User: The target is a cupin domain-containing protein: MTEHSADEYTTLDGSRVLELIRPEREGSRNLSLARAVIDAGRSTIRHRHRASEEVYYVLAGEGALEIGGAIEPVAPGDARLIPPGVEHRVTAIGAQPLVILCACSPPYRHDDTELTEPVRT

The starting minibinder is: MARRRSSRRRFLALRRRRRAARRKDFRKRRMKFAERKFGDSGLFKKFFKKDMSDKDLVAAIVKLLDAQ

The predicted pose of the binder on its target:
């Protein structure tokens, strides 16, 4: 089992991300996997991926997931598919942090990702 | 790995009951979160109704969080 906390980093929206599987390190060819933690009451920055589809799988906490103008509750055990090119944002709405697995295919890349709202200060 | 089911009909019925129980619990938690977060400002009473849908509940929470 891989130690998670050593490689965790904080993103611009304050969420914490741990890359679990990526091409340049674990050698995946067609996917990447990360774990994200969003503190209660916080949201990710609204964004889209040009080429990649993405799956969010909820490990813990509760969220509101916005995909292309629609919003749905998400809870542990839920999986949601985010098609390529579709704006999305997730908000932690429970008392606990929202913890999700994020799988991307093709693998996640920063240059495939477009922020669609201003970064908050 | 063989992925045969013992009983499709019983399996589906059990899944439905588990989902219903989970939805009730999470709805209660979301309403409690909203009350804690927005109750002191009066916004909870104004924007949250006992019978609102789960979708409307989470949408209201996000709207009020964004306004802060």
């Amino acid at each position: 089992m891989t130690e998670h906390s050593a490689d965790e980093y904080t993103t611009l929206d304050g969420s914490r991300v741990l890359e679990l599987i990526r091409p340049e390190r674990e050698g995946s060819r067609n996917l990447s996997l990360a774990r994200a933690v969003i503190d209660a009451g916080r949201s990710t920055i609204r964004h889209r991926h040009r080429a990649s589809e993405e799956v969010y799988y909820v490990l813990a906490g509760e969220g509101a997931l916005e995909i292309g103008g629609a919003i749905e509750p998400v809870a542990p055990g839920d999986a949601r598919l985010i098609p390529p090119g579709v704006e999305h944002r997730v908000t932690a709405i429970g008392a606990q942090p929202l913890v999700i697995l994020c799988a991307c295919s093709p693998p996640y890349r920063h240059d495939d990702t477009e922020l669609t709202e201003p970064v908050r200060t | 790995m063989a992925r045969r089911r013992s009983s499709r009909r019983r399996f589906l019925a059990l899944r439905r009951r588990r989902r219903a129980a989970r939805r009730k619990d999470f709805r209660k938690r979301r309403m409690k979160f909203a009350e804690r977060k927005f109750g002191d400002s009066g916004l909870f009473k104004k924007f949250f109704k006992k019978d609102m849908s789960d979708k409307d509940l989470v949408a209201a929470i996000v709207k009020l969080l964004d306004a802060q």

All structures and binding outcomes here come from computation, not measurement.

Would the binder swaps F26L/L65A help or hurt the interaction with the target?

Reply: Hurt, and badly, the predictions say. In the starting binder, F26 on helix 1 rests against target E62, A75 and P76, while L65 on helix 3 covers target G41. The candidate has no reliable bound arrangement. Smaller side chains may leave gaps, but neither swap can be blamed alone. The start remains the template, the best design so far.

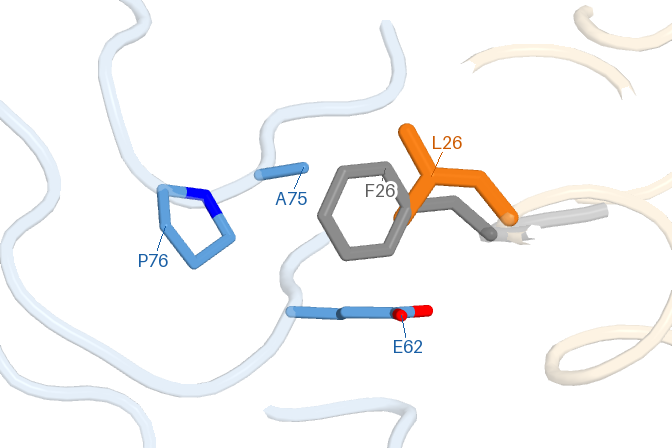
F26L beside target E62, A75 and P76, with the old side chain gray, the new one orange and target residues blue. The close-ups each come from a single predicted structure, whose polar contacts are dashed; only those that persist from model to model count as bonds in the text.

User: Should F33Q go into the affinity-maturation round?

Reply: No; it is predicted to undermine binding severely. Binder F33 lies against the target loop at I93 and G94, and with glutamine the binder cannot be placed with confidence. A polar amide is probably a poor substitute for a ring covering that nonpolar patch.

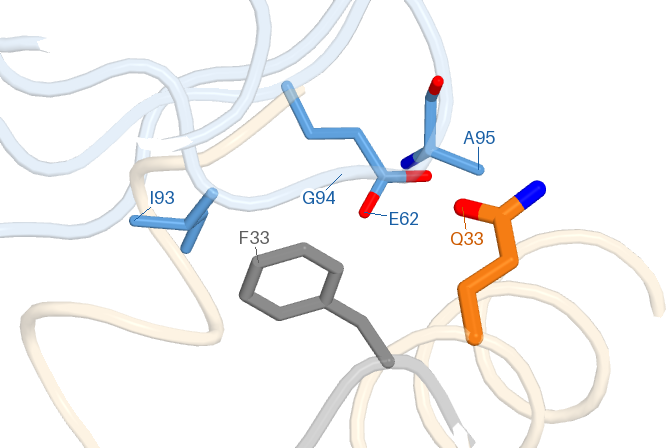
F33Q laid onto the earlier design's pose, near target E62, I93, G94 and A95.

User: Is the A59V candidate better, worse, or the same as the template for binding?

Reply: Far worse, as modelled. Binder A59 sits against target I71, and no dependable complex emerges with valine. Its branched side chain may need more room than exists between helix 3 and that target strand.

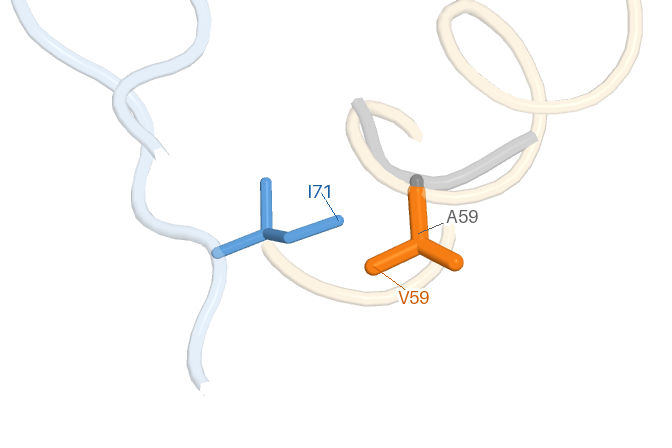
A59V next to target I71.

User: Can you tell me whether F33R/D66L improves or worsens binding?

Reply: It greatly worsens predicted binding. In the template, F33 covers target I93 and G94, and D66 forms salt bridges with target R89 and R120. The candidate's placement is uncertain. It puts a charge at a nonpolar contact and removes one from a charged contact, and either could be responsible.

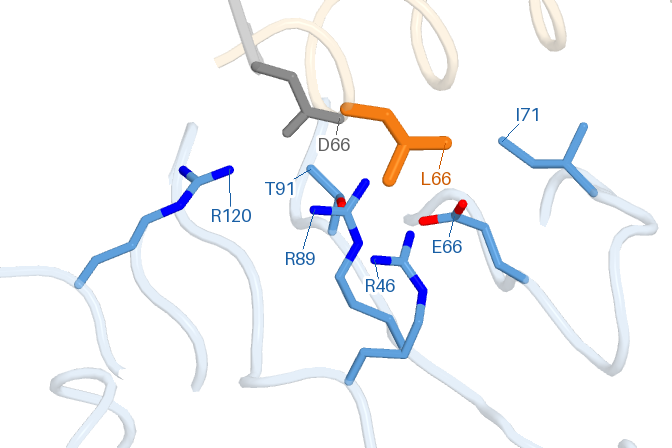
D66L laid onto the earlier design's pose, with target residues including R89, T91 and R120.

User: Does the R29K candidate bind less or more avidly than the template?

Reply: More avidly, by prediction. Binder R29 forms a salt bridge with target E62, whereas lysine holds no consistent contact. Nearby, binder R30 now leans on E62 and hydrogen-bonds to the backbone of target I93, and binder F26 trades target P76 for P73. Giving up the bridge may let these neighbours settle more favorably. R29K enters the template.

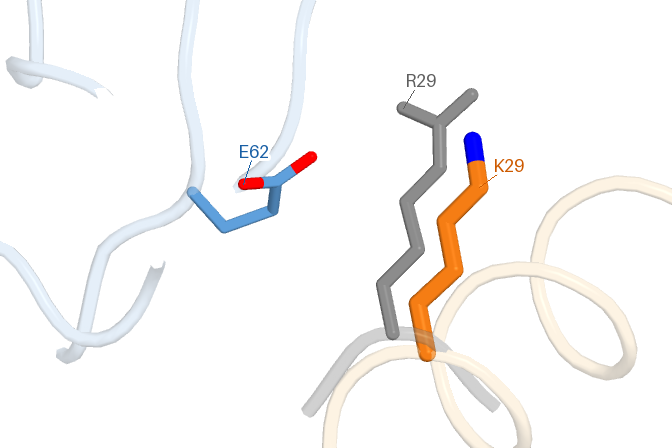
R29K near target E62.

User: Is the I61V candidate an improvement over the template?

Reply: No, it is a large predicted step backward. Binder I61 presses against target I93, and the valine candidate has no trustworthy docked position. Valine is only one carbon smaller, which suggests that this hydrophobic contact depends on a close fit.

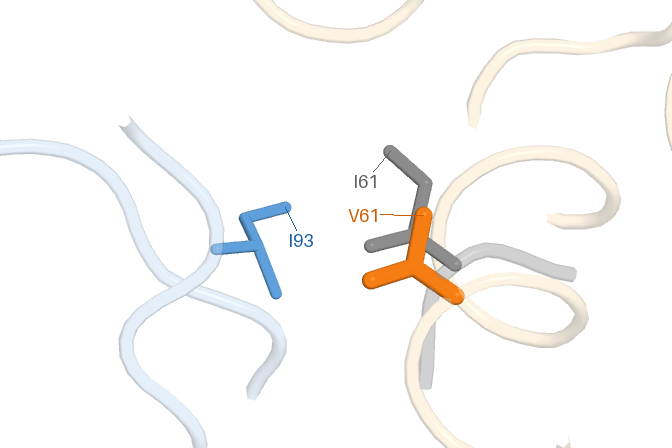
I61V beside target I93.

User: Would D54N help or hurt the interaction?

Reply: It is expected to hurt a great deal. Binder D54 only grazes target P73, yet with asparagine the binding geometry becomes uncertain. So faint a contact does not explain the result.

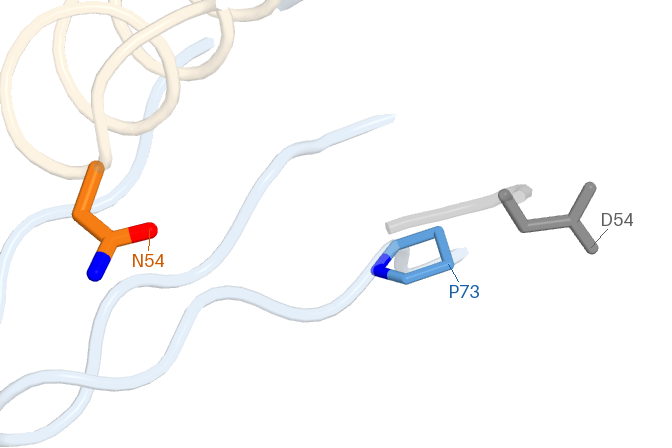
D54N laid onto the earlier design's pose, near target P73.

User: Should F26W go into the affinity-maturation round?

Reply: Yes; it seems to boost modelled binding. Binder F26 lies against target E62, P73 and A75. Tryptophan keeps the P73 contact and hydrogen-bonds to E62. An aromatic ring system carrying an NH donor plausibly suits a patch that mixes proline with an acidic side chain. F26W joins R29K in the template.

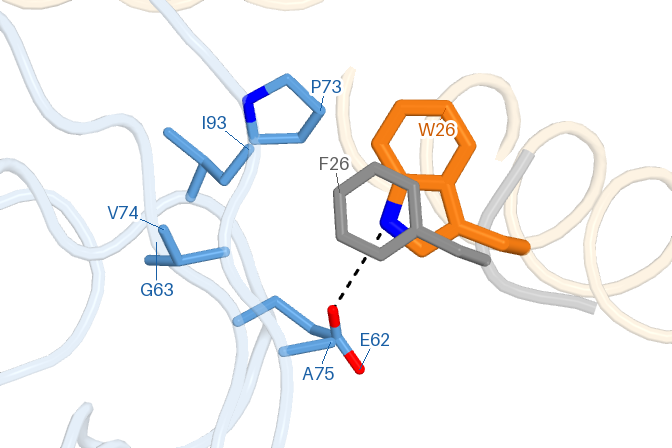
F26W among target E62, G63, P73, V74, A75 and I93.

User: For binding, is K55R better, worse, or the same as the template?

Reply: About the same, in the predictions. Binder K55 brushes target I71 and E72, while arginine settles more fully against I71. Both are long and positively charged, and the closer contact brings no evident gain. The template keeps K55.

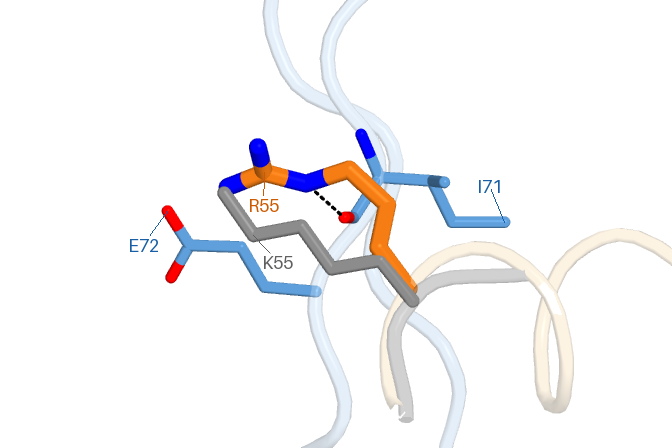
K55R beside target I71 and E72.

User: Does I61F improve or worsen binding to the target?

Reply: It worsens computed binding. Phenylalanine still meets target I93, as isoleucine does, but binder R30 loses its salt bridge with target E62. The larger ring may shift the helices. Since valine also fares poorly, this position appears sensitive to size in both directions, and I61 stays.

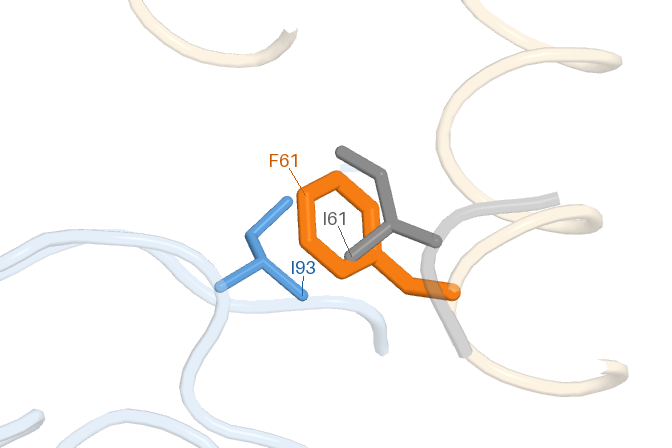
I61F next to target I93.

User: Would the V58F candidate bind less or more avidly than the template?

Reply: Much less avidly, according to the predictions. Binder V58 nestles among target A64, I71, P73 and I93, and no convincing complex forms with phenylalanine. The surroundings are nonpolar but probably too cramped for a ring.

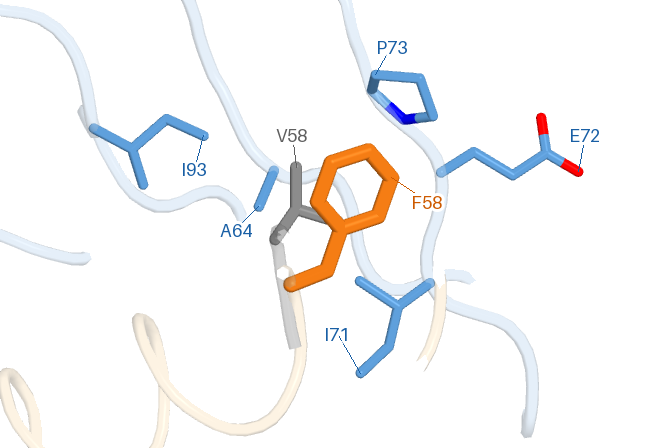
V58F among target A64, I71, E72, P73 and I93.

User: Is L65F an improvement over the template for binding?

Reply: No, it is modelled as a step backward. Both side chains rest on target G41, but with phenylalanine, binder R30 loses its salt bridge to target E62 and its packing against target I93. Extra bulk on helix 3 may disturb how helix 1 sits. L65 stays.

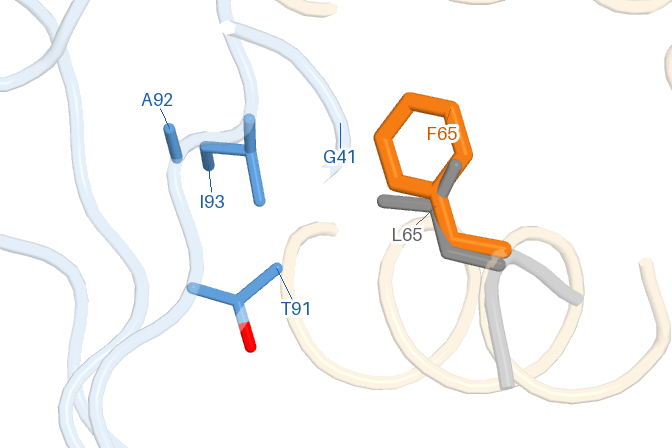
L65F near target G41, T91, A92 and I93.

User: Would L43M help or hurt the interaction?

Reply: Neither, really, as predicted. Binder position 43 is on helix 2, where neither leucine nor methionine keeps up any contact with the target. That fits a neutral exchange of similar hydrophobic residues, and the template is unchanged.

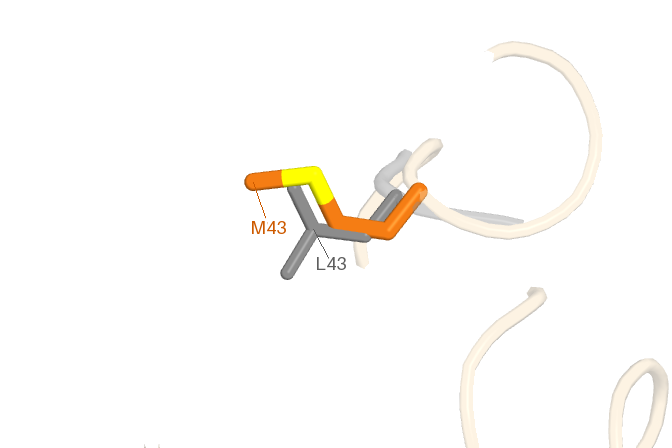
L43M, with no target residue close enough to be drawn.

User: Should R30S/F33Y go into the affinity-maturation round?

Reply: Yes; the pair is predicted to boost binding. Binder R30 packs against target E62 and I93, with a salt bridge to the first and a hydrogen bond to the backbone of the second. Serine merely skims them. Binder Y33 covers target I93, G94 and A95, just as F33 does.

Elsewhere, binder R22 gains a hydrogen bond to the backbone of target P76, and binder R23 gains a salt bridge with target D78, though it also nears the like-charged target R80. Binder W26 loses its hydrogen bond to target E62, and binder A59 eases off target I71. The interface seems to resettle, and neither swap can take the credit alone. Both enter the template.

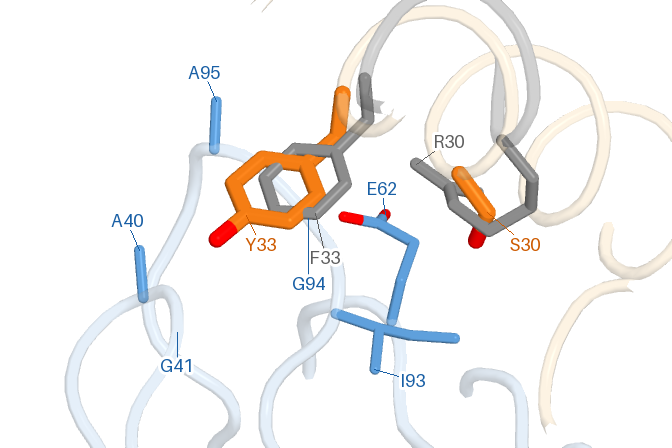
R30S/F33Y with target A40, G41, E62, I93, G94 and A95.

User: Is the A59V/I61L candidate better, worse, or the same as the template?

Reply: Far worse in predicted binding. Binder A59 now lightly touches target I71, and binder I61 still sits against target I93. With both swaps, no reliable placement is found. A59V is very damaging by itself in the starting design, so it may be enough here, and the effect of I61L remains unresolved.

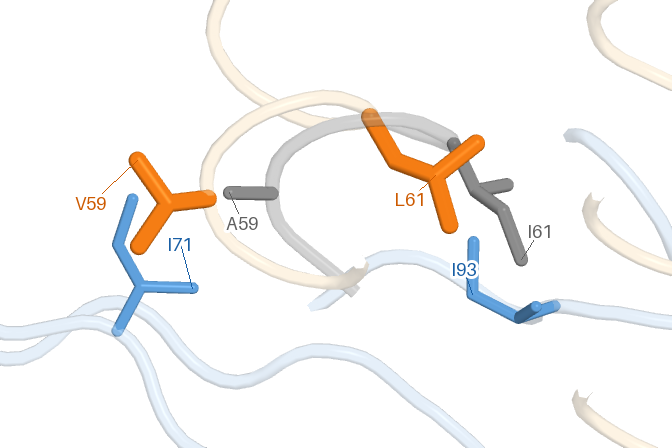
A59V/I61L beside target I71 and I93.

User: Can you tell me whether V58A improves or worsens binding?

Reply: It improves modelled binding. Binder V58 contacts target A64, I71, P73 and I93, whereas alanine only just reaches A64, I71 and I93. Meanwhile, binder A59 regains its packing against target I71. A smaller residue may let helix 3 seat more comfortably, which also fits the poor showing of V58F. V58A is carried forward.

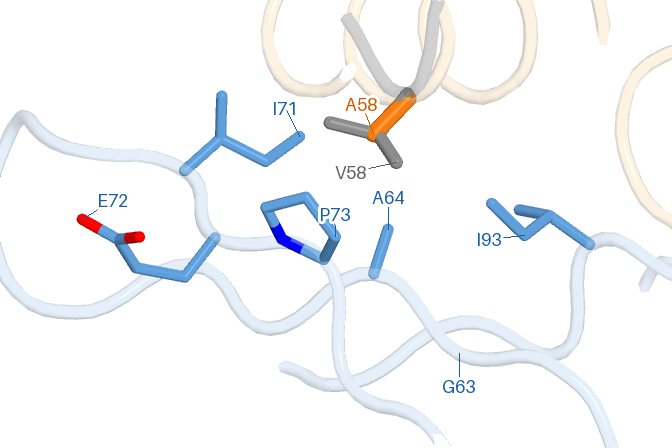
V58A among target G63, A64, I71, E72, P73 and I93.

User: Does the R22V candidate bind less or more avidly than the template?

Reply: About equally avidly, by prediction. Binder R22 lies against target P76 and hydrogen-bonds to its backbone. Valine keeps only the packing. Binder R19 picks up a salt bridge with target D78, while binder R23 leaves target P73. These changes may roughly cancel, and the template retains R22.

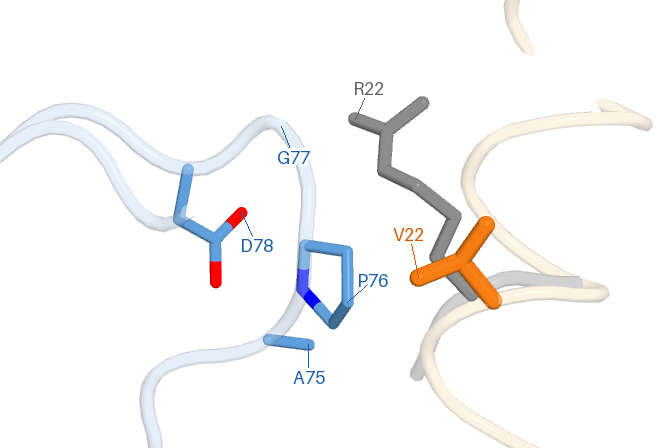
R22V near target A75, P76, G77 and D78.

User: Is R23K an improvement over the template?

Reply: No, its computed binding is on par. Binder R23 rests against target P73, while lysine finds no lasting partner on the target. That contact apparently contributes little, and the template stays as it is.

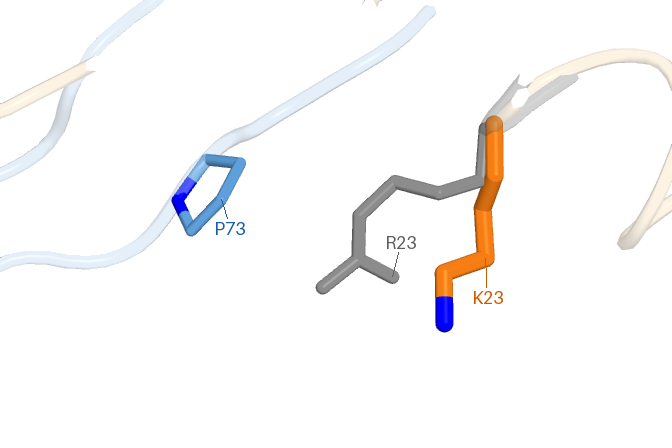
R23K near target P73.

User: Which design is best overall?

Reply: The one carrying F26W/R29K/R30S/F33Y/V58A. It is predicted to bind far better than the start, and its interface is modelled with confidence.

Its sequence is: MARRRSSRRRFLALRRRRRAARRKDWRKKSMKYAERKFGDSGLFKKFFKKDMSDKDLAAAIVKLLDAQ

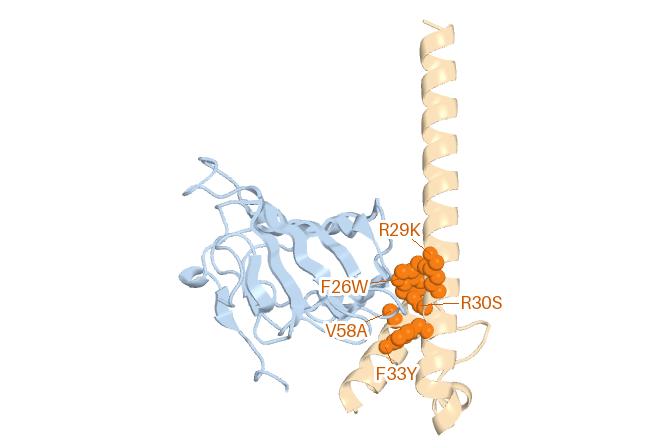
The whole final complex, with the target pale blue, the binder pale orange and the side chains that differ from the start as orange spheres.

User: What does this target want from a binder?

Reply: The predictions favor closely fitted nonpolar coverage of target I71, P73 and I93, with polar contacts around it.

On binder helix 1, they favor aromatic residues at positions 26 and 33. In the final design, W26 lies against target E62, P73, A75 and I93 and hydrogen-bonds to the backbone of target G63 and V74. Binder Y33 covers the target loop from I93 to A95. Salt bridges to target E62 appear dispensable, since the favored binder has K29 and S30, although serine is only assessed together with Y33.

On binder helix 3, size seems to matter most. The predictions favor alanine at 58 and 59, near target I71, isoleucine at 61 against target I93, and leucine at 65 over target G41. Binder V62 contacts target I71 and T91 but is never varied. Binder K55 and D66 form salt bridges with target E72 and R89 respectively, though no candidate isolates the value of either charge. The swaps tried at binder positions 22, 23, 43 and 55 make little difference.

The predictions argue against added bulk at binder positions 58, 59, 61 and 65, shortening I61, replacing the ring at 33 with a flexible polar side chain, and D54N, whose cost the contacts leave unexplained. More contact does not always mean better predicted binding: R29K and V58A each give up contacts of their own while their neighbours gain some.